# Side-chain swaps in a minibinder against a transposase

The target is an IS200/IS605 family transposase from Mycobacteroides abscessus.

Target sequence: MDVRTAGPVVYSLQVQLIFTLKHRRGVFTQELLDRCEQVIGAICRIYGSELREFHGSADHVRLVVHHPPTVAISRLANNIQVISARRLRQEFPEHNLWSPSYFAATCGEPLATMAEYVEQHRRQRPP

Starting binder: SIEDRILSKDVELVNKGGGRWDVIITFIYRNKKGQIVPKIFIFGVMYLSKNKKEREKQAEEYAKIALAFLAKEEQ

Backbone model:
């Protein structure tokens, strides 16, 4: 895989993102998760990025995204949340989707550390 | 220890409006292979304190969490 351009070398960077459902009573169904993956994948492409992994649970998703260094991680995360929530409510109008909070780390974060984040965030969500 | 391998730590607060903040922690550190590399953690959070001193203390608590994450990764 060669992501270099004709000018300065451009690297594809990797980030892990965790988004949680806004409300504790919300639960992802497999149908909603499948659509989340498709919609988020398309959003990533629009921002010059690639969704490499998508892992869903009942109340959160974990993404692995490759992105160019010119894309700010916080902007990418915010755009994924806003656009996917708007798009998915057209198909699943009962879901408000994302907590406005999120977690990001550059590649290599252990699963146990991410589980600790999810648990603490779960406790802070409104009912 | 990972703390002995950290060359710099930067903690930045970005007000995104609407009660939203990013707490951005950047470590420059020497990994186990001896390379100097960056590691960035971002906590997107709602409603940090309106008092600047307390908000900075809140940001440092996130930095401690990020350091613990880095330590586990480097084990």
């Amino acid at each position: 895989m060669d992501v270099r351009t004709a000018g300065p070398v451009v690297y594809s960077l990797q980030v892990q993102l965790i988004f949680t459902l806004k409300h504790r009573r919300g639960v992802f169904t497999q149908e909603l998760l499948d659509r989340c993956e498709q919609v988020i994948g398309a959003i990533c492409r629009i921002y010059g990025s690639e969704l490499r992994e998508f892992h869903g649970s009942a109340d959160h998703v974990r993404l692995v995204v490759h992105h160019p260094p010119t894309v700010a991680i916080s902007r990418l995360a915010n755009n994924i949340q806003v656009i996917s929530a708007r798009r998915l409510r057209q198909e699943f109008p009962e879901h408000n989707l994302w907590s406005p909070s999120y977690f990001a780390a550059t590649c290599g974060e252990p699963l146990a550390t991410m589980a600790e984040y999810v648990e603490q965030h779960r406790r802070q969500r409104p009912p | 220890s990972i703390e002995d391998r950290i060359l710099s730590k930067d903690v930045e607060l970005v007000n995104k409006g609407g009660g939203r903040w990013d707490v951005i922690i950047t470590f420059i550190y020497r990994n186990k292979k001896g390379q100097i590399v960056p590691k960035i953690f971002i906590f997107g959070v709602m409603y940090l304190s309106k008092n600047k001193k307390e908000r900075e203390k809140q940001a440092e608590e996130y930095a401690k969490i990020a350091l613990a994450f880095l330590a586990k990764e480097e084990q």

Every structure and binding effect described here is computed rather than measured.

## Candidate 1

Q: What do I42A, in the binder's third strand, and F69A, in its helix, do together?

A: Computed binding goes down. Originally Ile42 rests against the target's Ile73 and Tyr102, and Phe69 against its Phe103. The double alanine variant cannot be placed reliably. Lost hydrophobic surface is a plausible cause, though neither swap is isolated.

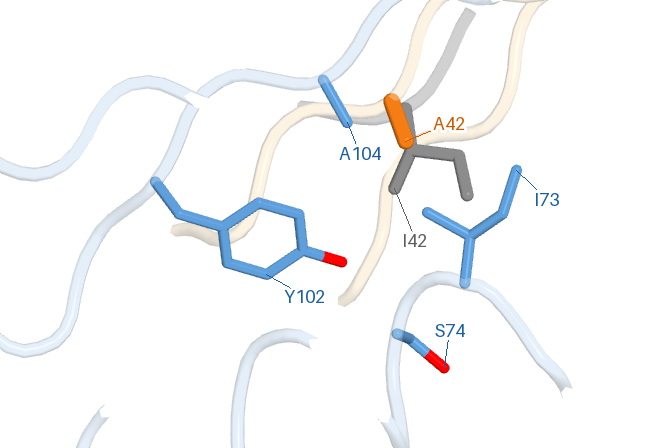
I42A near target Ile73, Tyr102 and Ala104, with the old side chain gray, the new one orange and target residues blue. Here and below, any dashes link polar atoms that lie close in one sampled model; the text counts only contacts that most of the models share.

## Candidate 2

Q: How does F43L, in the third strand, compare with the starting design?

A: It underperforms in silico. Phe43 lies against the target's Phe103, and with leucine no dependable complex emerges. Contact between aromatic rings may matter here.

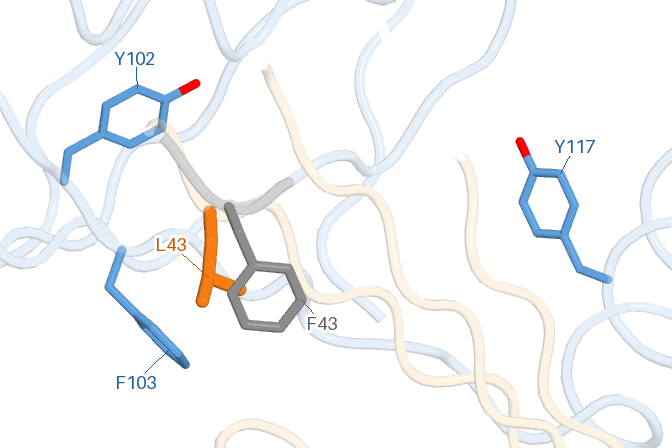
F43L near target Tyr102, Phe103 and Tyr117.

## Candidate 3

Q: What follows from E73R, a charge reversal in the binder's helix?

A: A predicted loss. Glu73 has no lasting contact with the target, and the arginine variant's placement is uncertain, so the contacts offer no explanation.

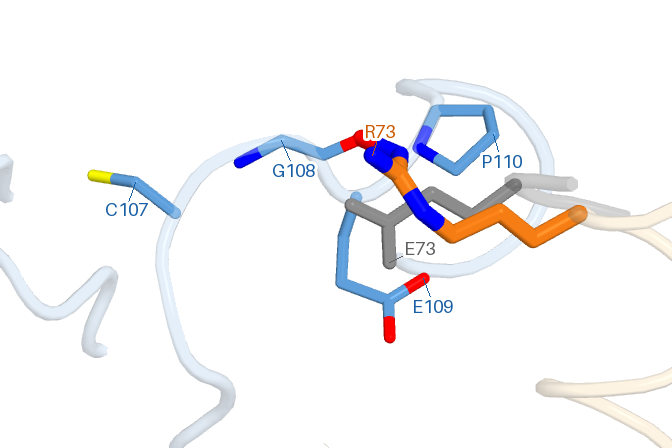
E73R with target Cys107 through Pro110.

## Candidate 4

Q: What does V45R do in the loop after the third strand?

A: Computed binding goes up sharply, making this the running best. Val45 only grazes the target's Ser101. Arg45 lies along target Asn78, Pro100 and Tyr102, and hydrogen-bonds to Gln81 and the Pro100 backbone. Its long stem and hydrogen-donating tip appear to suit this partly polar patch.

Nearby, binder Arg20 meets target Pro100, binder Met46 shifts from Pro100 to Ser101, and binder Asp22 loses its hydrogen bond to Tyr102.

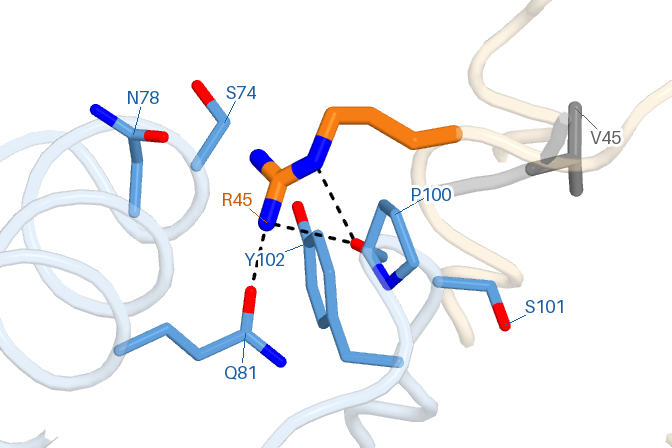
V45R among target Asn78, Gln81, Pro100 and Tyr102.

## Candidate 5

Q: With Arg45 in place, how does the third-strand swap I40E fare?

A: The calculation favors it, and it joins the running best. Glu40 keeps the backbone pairing with target Thr106, but gives up isoleucine's packing and a further hydrogen bond there. Binder Arg20 and the Arg45 backbone gain hydrogen bonds to target Ser101, while binder Ile36 leaves target Leu111. The benefit may therefore be indirect.

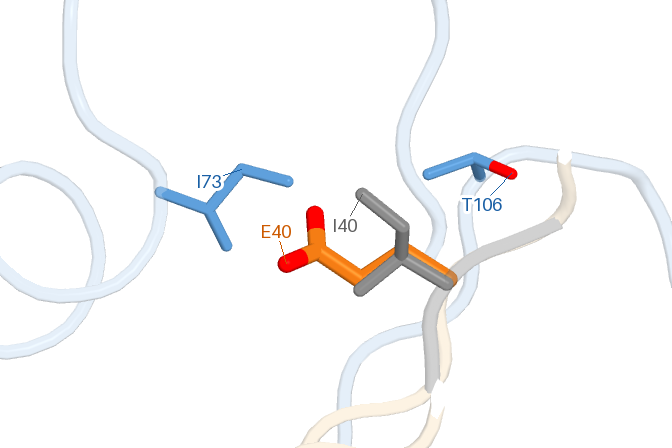
I40E near target Ile73 and Thr106, with the old binder laid onto the new pose.

## Candidate 6

Q: What happens with R20L in the second strand and I42L in the third?

A: This candidate is predicted to bind more weakly. Leu20 loses arginine's contact with target Pro100 and its hydrogen bond to Ser101. Leu42 still meets target Tyr102 and Ala104, but touches Ser74 in place of the hydrophobic Ile73. Either change could be responsible.

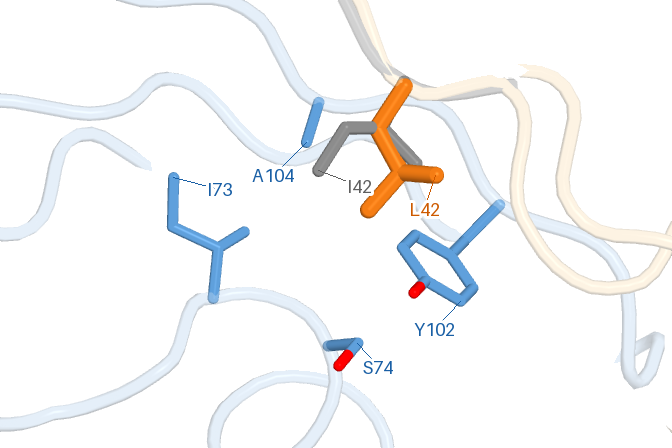
I42L beside target Ile73, Ser74, Tyr102 and Ala104.

## Candidate 7

Q: R45K keeps the loop's positive charge. What is its effect?

A: Computed binding falls. Lys45 touches target Pro100 and hydrogen-bonds to Asn78, but lacks arginine's contact with Tyr102 and its bonds to Gln81 and the Pro100 backbone. Although binder Ile36 regains target Leu111, charge alone seems a poor substitute for arginine's broad guanidinium group.

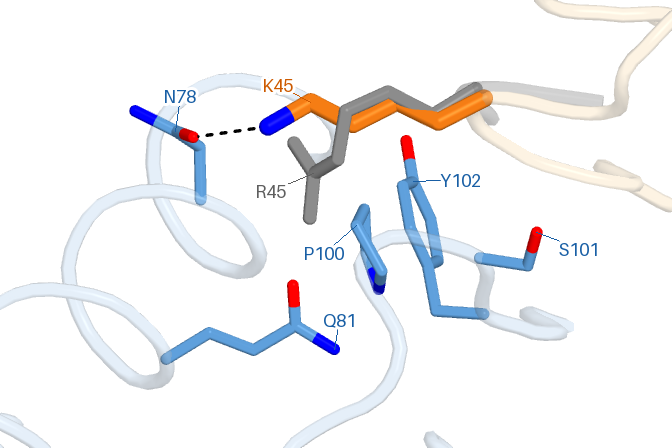
R45K among target Asn78, Gln81, Pro100 and Tyr102.

## Candidate 8

Q: How do P38R in the third strand and Y47K in the following loop fare?

A: They outperform the running best in silico, and both are carried forward. Pro38 has no stable target contact, whereas Arg38 pairs its backbone with that of target Glu109. Binder Val37 settles against target Gly108 and Glu109, while binder Arg20 loses its bond to Ser101.

Proline lacks a backbone NH, so replacing it plausibly extends the strand pairing. Position 47 makes no lasting contact before or after, but its contribution cannot be separated out.

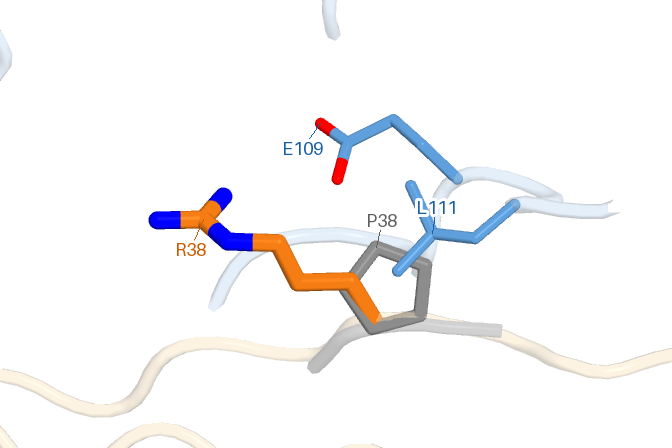
P38R near target Glu109 and Leu111, with the old binder laid onto the new pose.

## Candidate 9

Q: What comes of D22M in the second strand with F69H in the helix?

A: The pair is disfavored by the calculation. Met22, like aspartate, only skims target Ser74 and Tyr102, and His69 keeps the contact with target Phe103. The contacts leave this unexplained, though the more polar histidine may suit Phe103 less well.

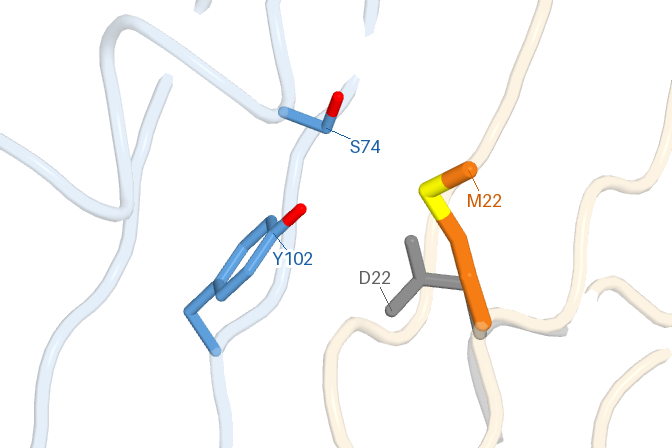
D22M near target Ser74 and Tyr102.

## Candidate 10

Q: What does F69A do on its own?

A: It lowers computed binding. Alanine no longer reaches target Phe103, which suggests that the large ring on the binder's helix provides useful hydrophobic cover.

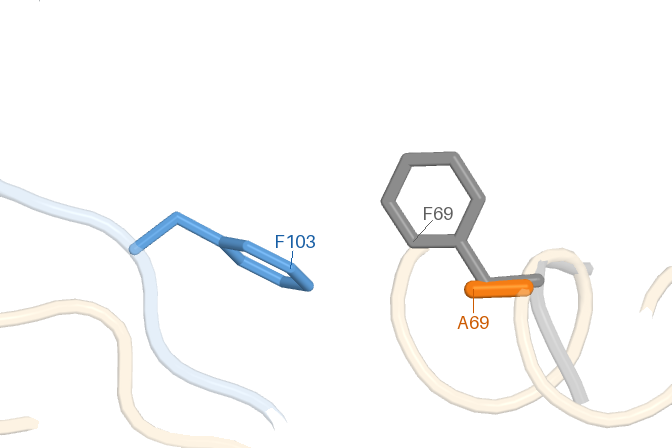
F69A opposite target Phe103.

## Candidate 11

Q: How does K39R, exchanging basic residues in the third strand, turn out?

A: It gives a predicted loss. Arg39 keeps lysine's hydrogen bond to the target's Thr106 backbone, but leans on Thr106 and Cys107 instead of Gly108. Binder Val37 and Arg38 lose their hold on target Glu109, and binder Phe69 leaves Phe103. The larger group may shift the binder out of position.

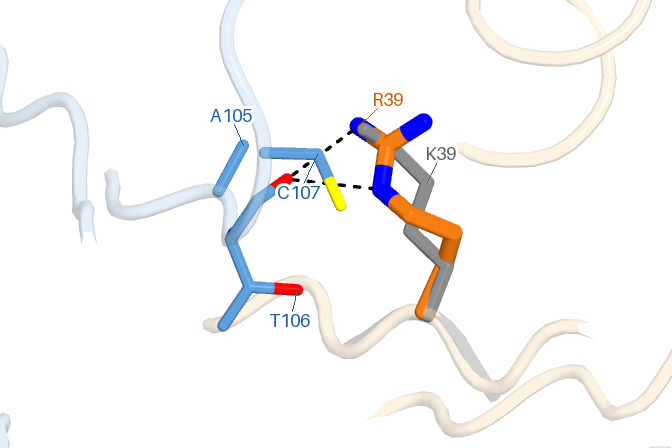
K39R near target Ala105, Thr106 and Cys107, with the old binder laid onto the new pose.

## Candidate 12

Q: What results from G44M, at the third strand's end, plus F69T in the helix?

A: Computed binding drops steeply. In the running best, Gly44 pairs with the backbone of target Tyr102, and Phe69 touches target Phe103. The variant yields no trustworthy complex. Methionine may crowd the pairing and threonine may fall short of Phe103, but their shares are unknown.

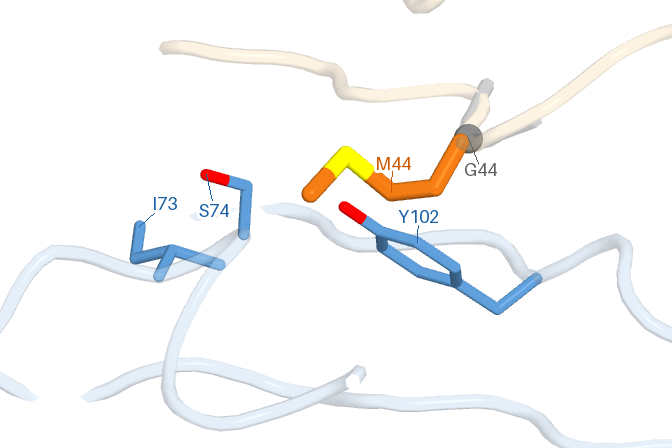
G44M near target Ile73, Ser74 and Tyr102, with the variant laid onto the earlier design's pose.

## Candidate 13

Q: What does reversing a third-strand charge with R38E do?

A: The candidate underperforms in silico. Backbone pairing with target Glu109 disappears, and Glu38 merely brushes that residue, Cys107, Gly108, Leu111 and Met114. Repulsion between the glutamates is a reasonable inference, so simply avoiding proline here seems insufficient.

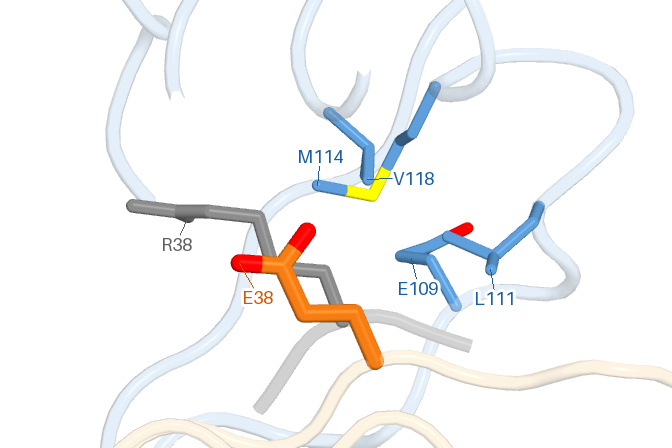
R38E near target Glu109, Leu111 and Met114.

## Candidate 14

Q: How does I42A fare alone?

A: The predicted loss is large. Ala42 keeps the backbone bond to target Ala104 but loses isoleucine's packing against Ile73, Tyr102 and Ala104. Filling this hydrophobic patch appears to be a major source of computed binding.

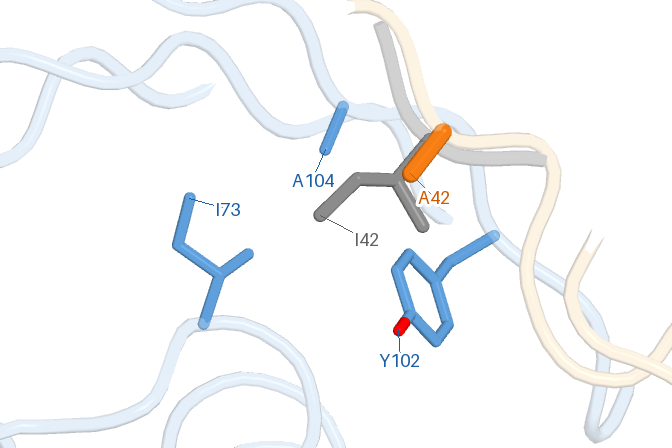
I42A beside target Ile73, Tyr102 and Ala104.

## Candidate 15

Q: What happens when R38M and K39F make adjacent strand positions nonpolar?

A: The design is predicted to bind far more weakly. Met38 pairs with target Gly108 instead of Glu109 and touches Leu111. Phe39 lies across target Ala105 to Cys107 but cannot make lysine's hydrogen bond to the Thr106 backbone.

Binder Val37 leaves target Gly108 and Glu109, and binder Glu40 loses a bond to Thr106, although binder Phe69 gains Ala105. The new nonpolar contacts apparently cannot repay the disturbed hydrogen bonding, and neither swap can be blamed alone.

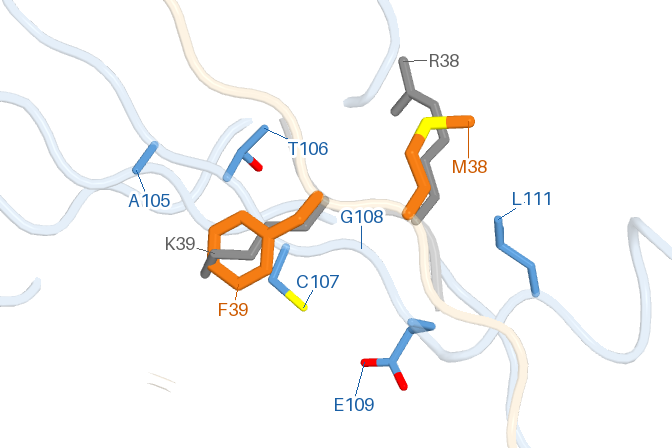
R38M and K39F along target Ala105 through Glu109 and Leu111.

## Candidate 16

Q: What is the effect of E40A with F41Q, midway along the third strand?

A: The calculation strongly disfavors it. Ala40 preserves the backbone's bonds to target Thr106. Gln41 still touches target Phe103 but loses phenylalanine's contact with Ala105. A polar amide may suit that nonpolar surface poorly, though removing Glu40 could also contribute.

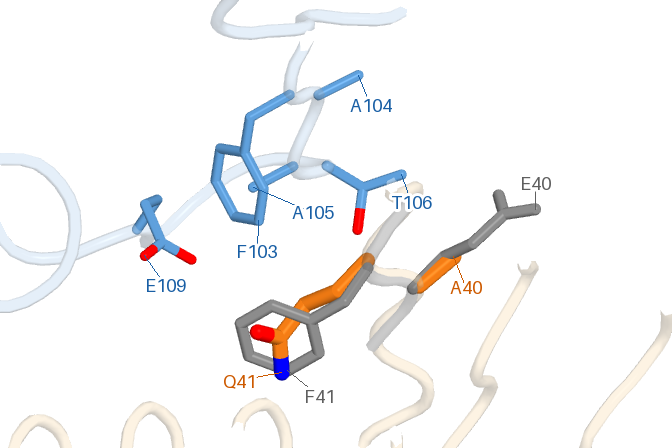
E40A and F41Q near target Phe103, Ala105 and Thr106, with the old binder laid onto the new pose.

## What the predictions favor

The overall best is candidate 8, which carries P38R, I40E, V45R and Y47K and is predicted to bind far more tightly than the start.

Final binder: SIEDRILSKDVELVNKGGGRWDVIITFIYRNKKGQIVRKEFIFGRMKLSKNKKEREKQAEEYAKIALAFLAKEEQ

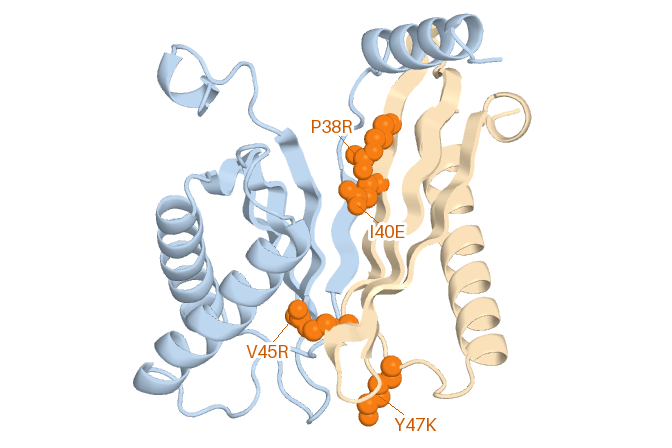
The final complex, with the target pale blue, the binder pale orange and side chains that differ from the start as orange spheres.

The predictions favor a binder strand whose positions 36, 38, 40, 42 and 44 pair with the backbone of target Leu111, Glu109, Thr106, Ala104 and Tyr102, respectively. They favor isoleucine at 42 against target Ile73 and Tyr102, and phenylalanines at 41, 43 and 69 around target Phe103. Among polar binder residues, they prefer Arg45 reaching target Asn78, Gln81 and Pro100, Lys39 bonding to the target's Thr106 backbone, Arg38 beside target Glu109, and glutamate over isoleucine at 40.

They disfavor shrinking the hydrophobic anchors, placing an acid at 38, and interchanging lysine and arginine at 39 or 45. On the weaker evidence of paired swaps, they also argue against proline at 38, bulk at 44, a polar residue at 41 and nonpolar residues at 38 and 39.